Client: My target is a transcobalamin-like C-terminal domain-containing protein: MFSKKRTTLTITILILTASALSGCTSDTEPLAEDEIGDLSVVVTLDFVDQGNQTANLADRLNDGSITFDPVHVAPNVTAYRVMEALQLRENFTIDVTYYVGMGAFVHTIDGVSGADDWSTYWGFYHEGEMADVGASSFEITSDTNLSWIITPA

My starting design is a 77-residue minibinder: SLAARIIASFMPAATKGGNPPRLRELIREYGEELEKLEAEGKDESDQHYAMVLALKENAEEALEEAEERAAEEEEQQ

In silico complex, binder last:
Amino acid sequence: MFSKKRTTLTITILILTASALSGCTSDTEPLAEDEIGDLSVVVTLDFVDQGNQTANLADRLNDGSITFDPVHVAPNVTAYRVMEALQLRENFTIDVTYYVGMGAFVHTIDGVSGADDWSTYWGFYHEGEMADVGASSFEITSDTNLSWIITPA
Amino acid sequence: SLAARIIASFMPAATKGGNPPRLRELIREYGEELEKLEAEGKDESDQHYAMVLALKENAEEALEEAEERAAEEEEQQ
């Protein structure tokens, strides 16, 4: 009994330590307990005419778009963190490039990217208007509607 | 450039409120990244290169504005 309990405790500690050390998948981590709250964030993805190129969402799109059930967050959680939570819950990927000063630039959602020549990109919208800050800097302070839309440059 | 227009719609806060020492650090870091990309054969046609160049130009404009405000305050004293 003691050796089984000690082995289980050791394995649990090693597993938790290994997970913490392997935190190389920060964009795949669920919301922490202090990130969960009462603010409702509704996110819509609009692939426009590229919905048939989606890796996992194709069967769920309506005319190229999908609106997810709300993500419930504490104040000051970022729009980018909301996207990370959605990719886990809804089984799609986001791909980013991190730039000093800017934070995460989201360039690919569910395998669909902006054009190589920069003629389109993933635009970030708040309440139907293009946001004036990037998702890594957009802090949630009230119930909020966000959209990511393939957008002409 | 095209990348500069996209950054202007995303990232005014990235350099806003920066003081001259911080803005000089960002400009140096962006310059070093551009040199690395140039050594790899990249130029403005590369999306990553274009983005870093636009960030550098935005920080340079912010630095110029901050220095102008500082000079104006000294003249008023």

Where do they meet?

Consultant: The binder's three helices cover a patch of strands and loops. The target offers aromatic Tyr99, Phe105, Trp118 and Tyr121, nonpolar Val100 and Met102, and acidic Asp116, Asp117 and Asp132. Residues numbered above 77 here are the target's, and the rest are the binder's. All structures and binding effects are computed and would need confirming by experiment.

Client: What does L2V+M11W do?

Consultant: In helix 1, Leu2 rests against Trp118 and Ala153, and Met11 against Gly101 and Met102. The design scores level with the start, which remains the incumbent, our best so far. Val2 reaches only Trp118 and Trp11 finds no stable partner, so the lost contacts seem to cost little.

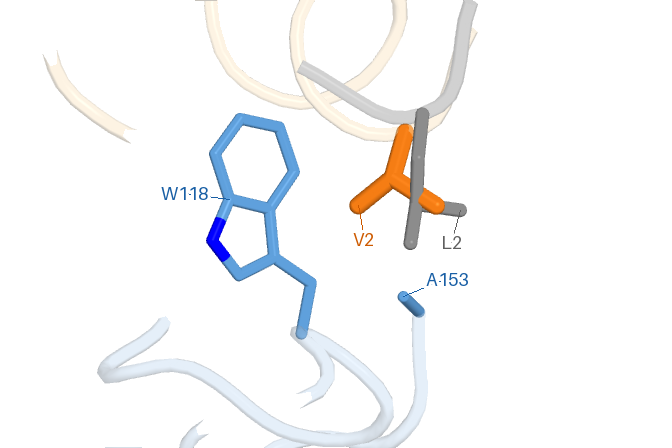
L2V near Trp118 and Ala153, with the old binder overlaid on the new pose, the old side chain gray, the new orange and target residues blue. These views use one predicted model apiece and draw its polar contacts as dashes; a bond that most other predictions lack is treated as absent in the text.

Client: And L2K?

Consultant: This replaces the same leucine beside Trp118 and Ala153. It is predicted to improve binding and becomes the incumbent. Lys2 keeps both contacts and adds Ser119. Its long carbon chain probably stands in for leucine, while its charged tip suits the acidic loop.

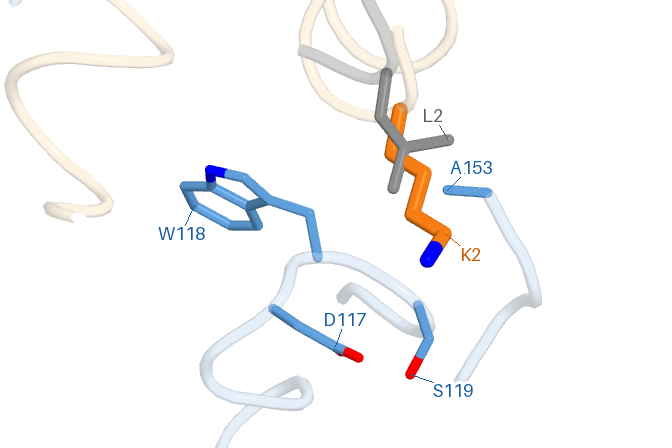
L2K beside the target's Asp117, Trp118, Ser119 and Ala153.

Client: How about R5H+I6K?

Consultant: Arg5 hydrogen-bonds to the backbone of Ala153, and Ile6 nestles among Phe105, Trp118, Tyr121 and Ala153. The pair scores below the incumbent. His5 lets go, Lys6 retains only Ala153, and the binder shifts, taking Lys2 off its partners. A charge may fit poorly among those rings, though the lost hydrogen bond could also matter.

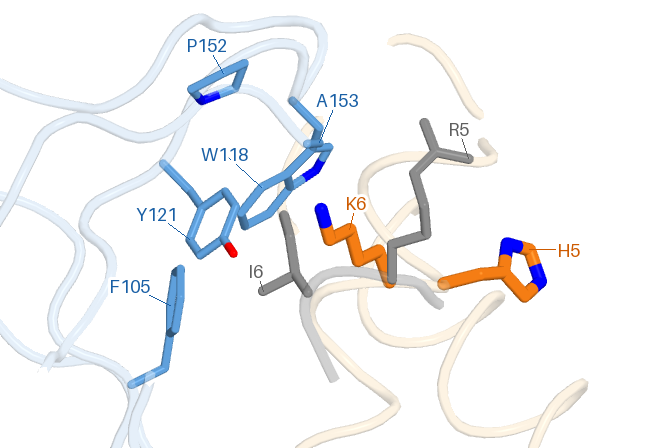
R5H+I6K with the target's Phe105, Trp118, Tyr121 and Ala153.

Client: What happens with A3S+I6V+E29L+A50R?

Consultant: Ile6 sits in that aromatic cluster, Ala3 and Ala50 graze Trp118, and Glu29 grazes Val100. This is expected to be a weaker binder. Leu29 settles against Val100, but Ser3 has no lasting contact, Val6 and Arg50 touch only lightly, and Phe10 loses its backbone hydrogen bond to Gly134. Valine may be too short, but the four edits cannot be separated.

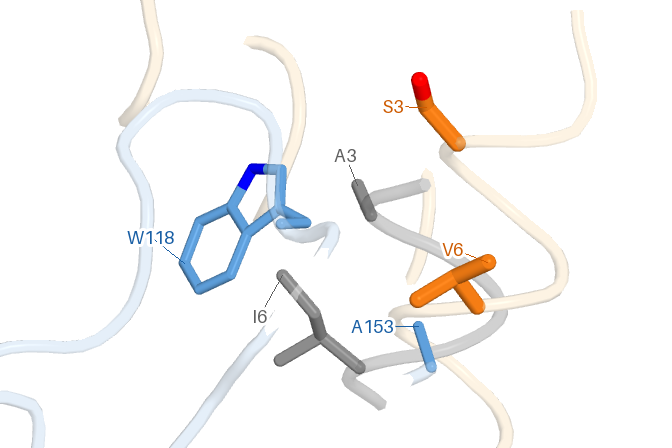
A3S+I6V near Trp118 and Ala153, with the old binder overlaid on the new pose.

Client: What about L26W+Q47R?

Consultant: Leu26, in helix 2, touches Val100. Gln47, in helix 3, lies against Asp116 and Trp118 and hydrogen-bonds to the backbones of Ala115 and Asp116. The design scores above the incumbent and replaces it. Trp26 spans Val100 and Gly101. Arg47 gives up those two bonds in this model but keeps the packing and its own backbone bond to Trp118, while Lys2 gains a salt bridge to Asp117. Broader loop coverage or more positive charge near the aspartates could be responsible.

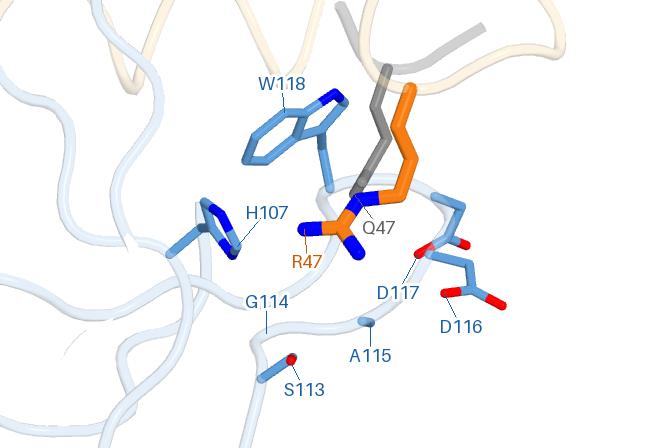
Q47R beside the target's Ala115, Asp116, Asp117 and Trp118.

Client: How does S9H+F10I+H48N+R69E fare?

Consultant: Ser9 touches Met130, and Phe10 contacts Met102, Phe105, Tyr121, Phe124 and Gly134. His48 leans on Tyr99 and hydrogen-bonds to it, while Arg69 has no stable partner. Together the edits are predicted to improve binding, and all are carried forward. His9 keeps Met130, Ile10 keeps Met102 and Phe105, Asn48 keeps the hydrogen bond, and Glu69 stays free. Ala13 picks up Asp132, but with so much packing lost, the contacts don't explain the gain.

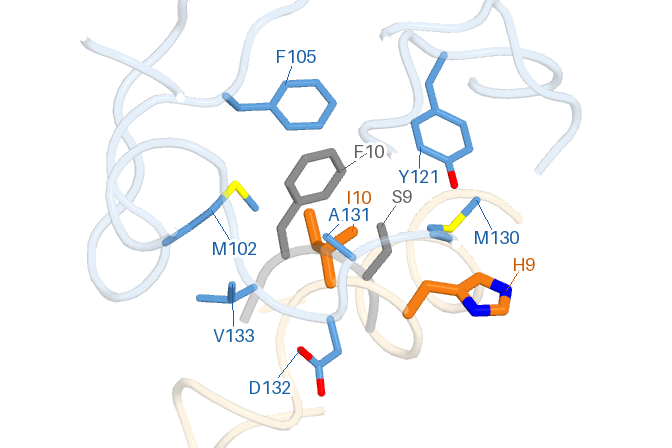
S9H+F10I with the target's Met102, Phe105, Tyr121 and Met130.

Client: And K2L+I7R+M11Y+R47P?

Consultant: Lys2 contacts Trp118 and Ser119, Ile7 brushes Met102, and Met11 covers Gly101 and Met102. Arg47 now hydrogen-bonds to Ala115 as well as Trp118. The combination is predicted to impair binding. The binder moves: Leu2 meets Asp117 and Trp118, Arg7 and Tyr11 hold nothing, and Pro47 retains only Asp116. Proline lacks a backbone NH, which may explain the lost bond to Trp118.

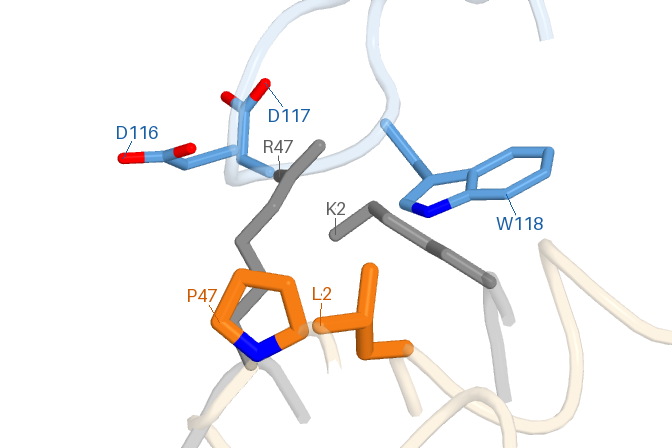
K2L+R47P near Asp116, Asp117 and Trp118, with the old binder overlaid on the new pose.

Client: What comes of I6A+A13K?

Consultant: Ile6 touches Trp118, Tyr121 and Ala153, and Ala13 shares a backbone hydrogen bond with Asp132. This design scores far below the incumbent. Ala6 no longer reaches Ala153, Lys13 trades Asp132 for Val133, and Met11 leaves Gly101. Thinner packing and the lost bond may compound each other.

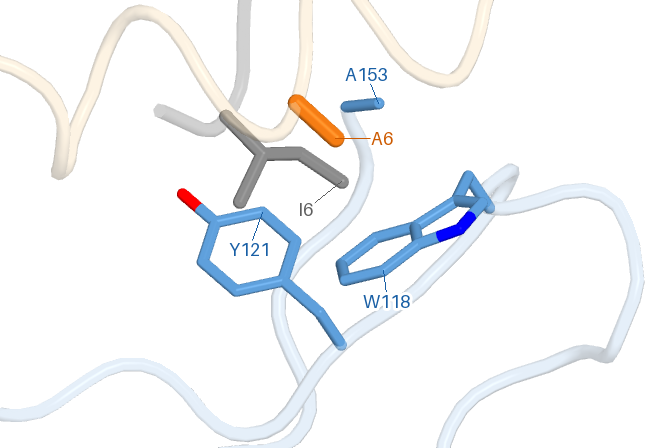
I6A near Trp118, Tyr121 and Ala153, with the old binder overlaid on the new pose.

Client: What about I6A+I7L?

Consultant: Ile6 has those same partners, and Ile7 lightly touches Met102. Predicted binding is about unchanged, so the incumbent stays. Ala6 again loses Ala153 and Leu7 still only brushes Met102, but Ile10 gains Tyr121, perhaps making up for the smaller residue at position 6.

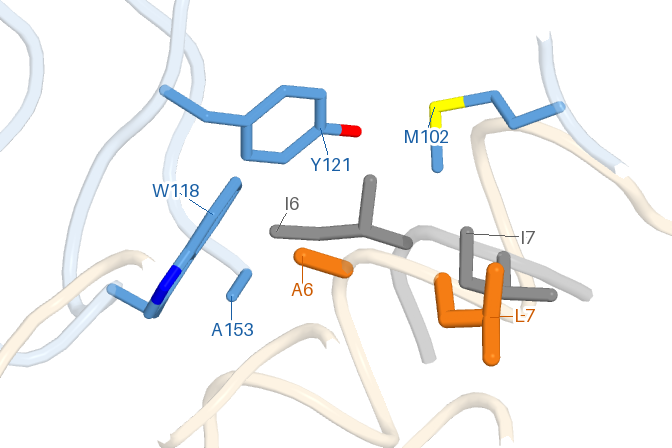
I6A+I7L with the target's Met102, Trp118, Tyr121 and Ala153.

Client: And I6A alone?

Consultant: Trimming the isoleucine that meets Trp118, Tyr121 and Ala153 is expected to give a weaker binder. Ala6 touches both rings but misses Ala153, and Met11 loses Gly101, so isoleucine's bulk appears useful. By comparison, I7L seems to have offset this loss and A13K to have deepened it.

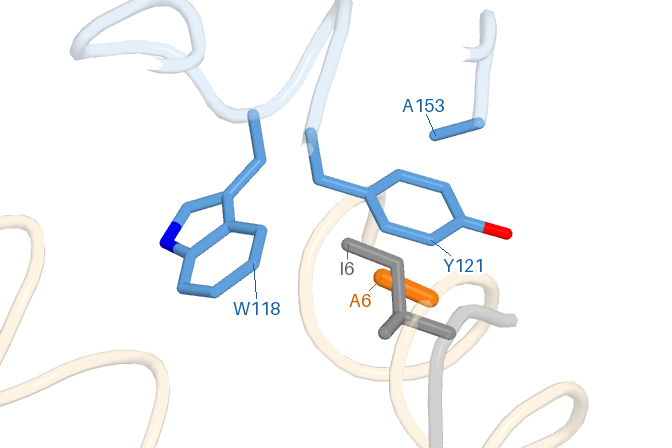
I6A beside the target's Trp118, Tyr121 and Ala153.

Client: What does R47F+M51V do?

Consultant: Arg47 hydrogen-bonds to Ala115 and Trp118, and Met51, a turn along helix 3, bridges Tyr99 and Trp118. These edits are predicted to impair binding severely. Phe47 lies against Phe105 and Trp118 without either bond, Val51 reaches only Tyr99, and the pose changes. Ring packing probably cannot replace both the polar anchor and methionine's reach.

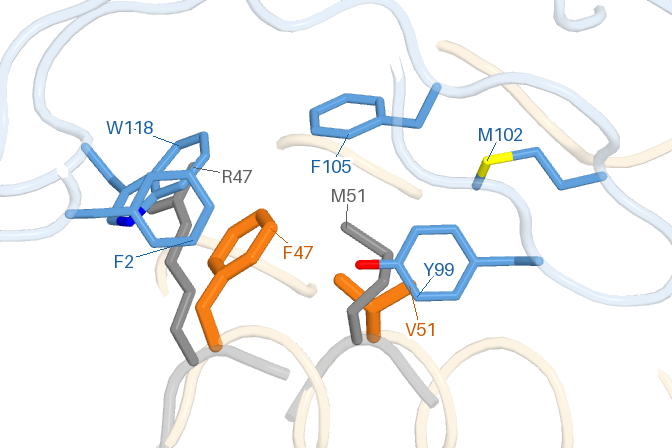
R47F+M51V near Tyr99, Phe105 and Trp118, with the old binder overlaid on the new pose.

Client: How about A3H+P12F+R47N+M51E?

Consultant: Ala3, Arg47 and Met51 all touch Trp118, and Pro12 skims Asp132. The design falls far below the incumbent. It cannot be placed reliably on the target, so its contacts are unknown. Putting glutamate's charge between Tyr99 and Trp118 is one plausible cause.

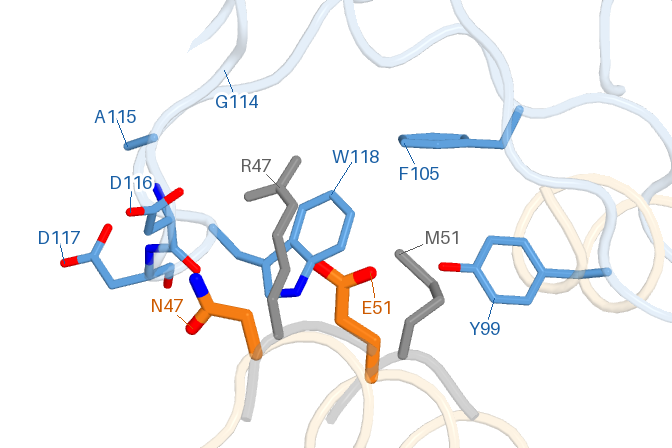
R47N+M51E near Tyr99, Asp116 and Trp118, with the variant overlaid on the earlier design's pose.

Client: And K2Q+R5P+I7E+W26R?

Consultant: Lys2 meets Trp118 and Ser119, Arg5 meets Ala153, Ile7 grazes Met102, and Trp26 covers Val100 and Gly101. A much weaker binder is expected, again without a trustworthy pose. Proline could disrupt helix 1, and arginine may suit Val100 poorly, but both are conjecture.

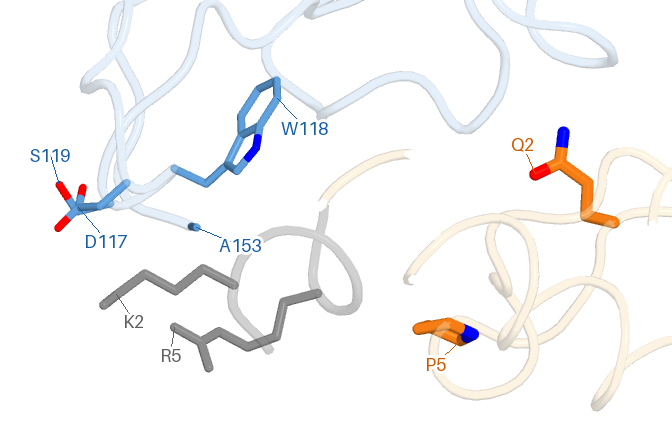
K2Q+R5P near Trp118, Ser119 and Ala153, with the variant overlaid on the earlier design's pose.

Client: What happens with I6A+V52N?

Consultant: Ile6 contacts Trp118, Tyr121 and Ala153, while Val52, in helix 3, rests on Tyr99. The pair scores below the incumbent. Ala6 loses Ala153, and Asn52 only skims Tyr99. The outcome resembles I6A alone, suggesting that V52N costs little.

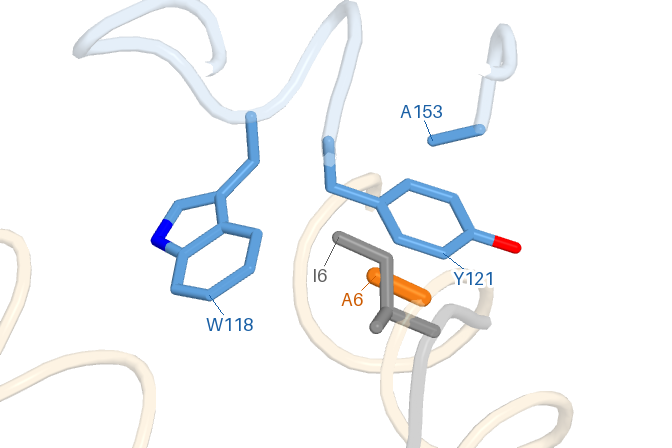
I6A near Trp118, Tyr121 and Ala153, with the old binder superimposed on the new pose.

Client: And P20I+V52N?

Consultant: Pro20, in helix 2, has no lasting target contact, and Val52 rests on Tyr99. This is expected to be a stronger binder and becomes the incumbent. Ile20 also lacks a partner, Asn52 hardly reaches Tyr99, and Ala13 loses Asp132, so the contacts offer no explanation. Replacing proline might steady the helix.

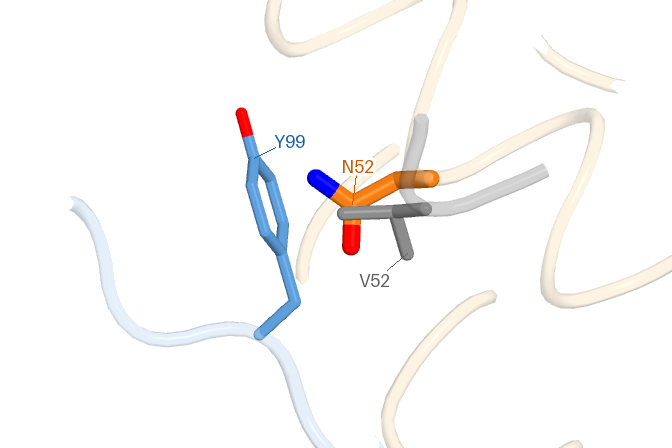
V52N beside the target's Tyr99.

Client: How does K2M+I6F+E29D+L55G fare?

Consultant: Lys2 forms a salt bridge with Asp117, Ile6 holds its usual partners, Glu29 touches Val100, and Leu55 lies against Tyr99 and Met102. The design scores far below the incumbent. In a shifted pose, Met2 keeps only Trp118, Phe6 swaps Ala153 for Phe105, Asp29 stays on Val100, and Gly55 loses both partners. Arg5's bond to Ala153 and Arg47's to Trp118 also go. Phenylalanine may crowd the site, while glycine removes packing and may loosen helix 3.

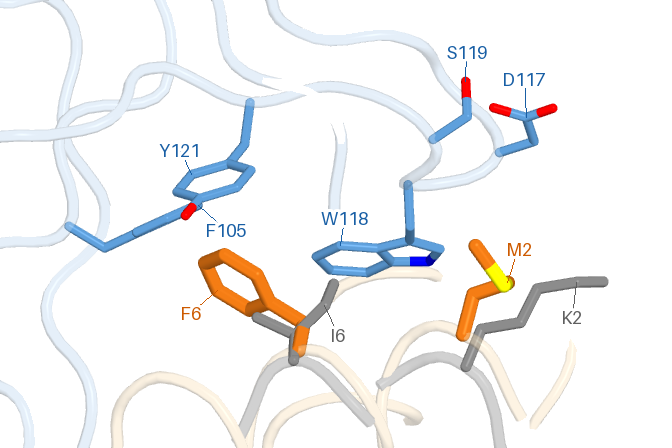
K2M+I6F near Phe105, Asp117, Trp118 and Tyr121, with the old binder overlaid on the new pose.

Client: Which design is best overall?

Consultant: The one carrying L2K+S9H+F10I+P20I+L26W+Q47R+H48N+V52N+R69E, which scores far above the start and has a confidently predicted interface: SKAARIIAHIMPAATKGGNIPRLREWIREYGEELEKLEAEGKDESDRNYAMNLALKENAEEALEEAEEEAAEEEEQQ

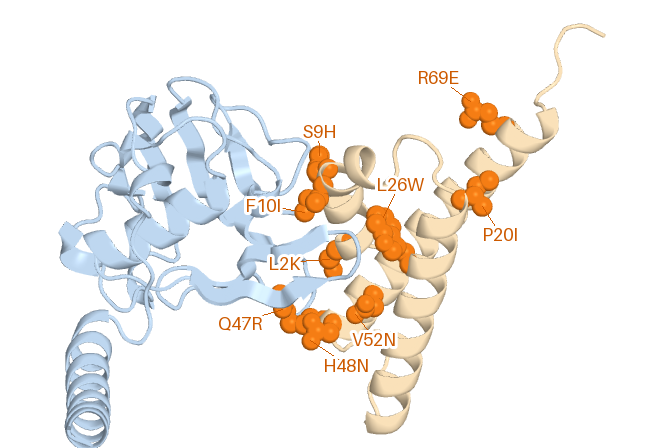
The whole final complex, with the target pale blue, the binder pale orange and side chains that differ from the start as orange spheres.

Client: What does this target want from a binder?

Consultant: The predictions favor nonpolar side chains of fitting size across its aromatic patch: Ile6 on Trp118 and Tyr121, Ile10 on Met102 and Phe105, Met51 between Tyr99 and Trp118, and Leu55 on Tyr99 and Met102. Nearby, large Trp26 covers Val100 and Gly101.

Around that core, they favor long, positive side chains by the acidic loop, at positions 2 and 47, and hydrogen bonds from Arg5 to Ala153, Tyr30 to Val100 and Asn48 to Tyr99. Only Lys2 and Ile6 have support from single edits.

They argue against making position 6 smaller, charged or aromatic, although alanine is tolerated alongside Leu7. Combined edits also suggest avoiding proline at 5 or 47, lysine at 13, a short or acidic residue at 51, and glycine at 55.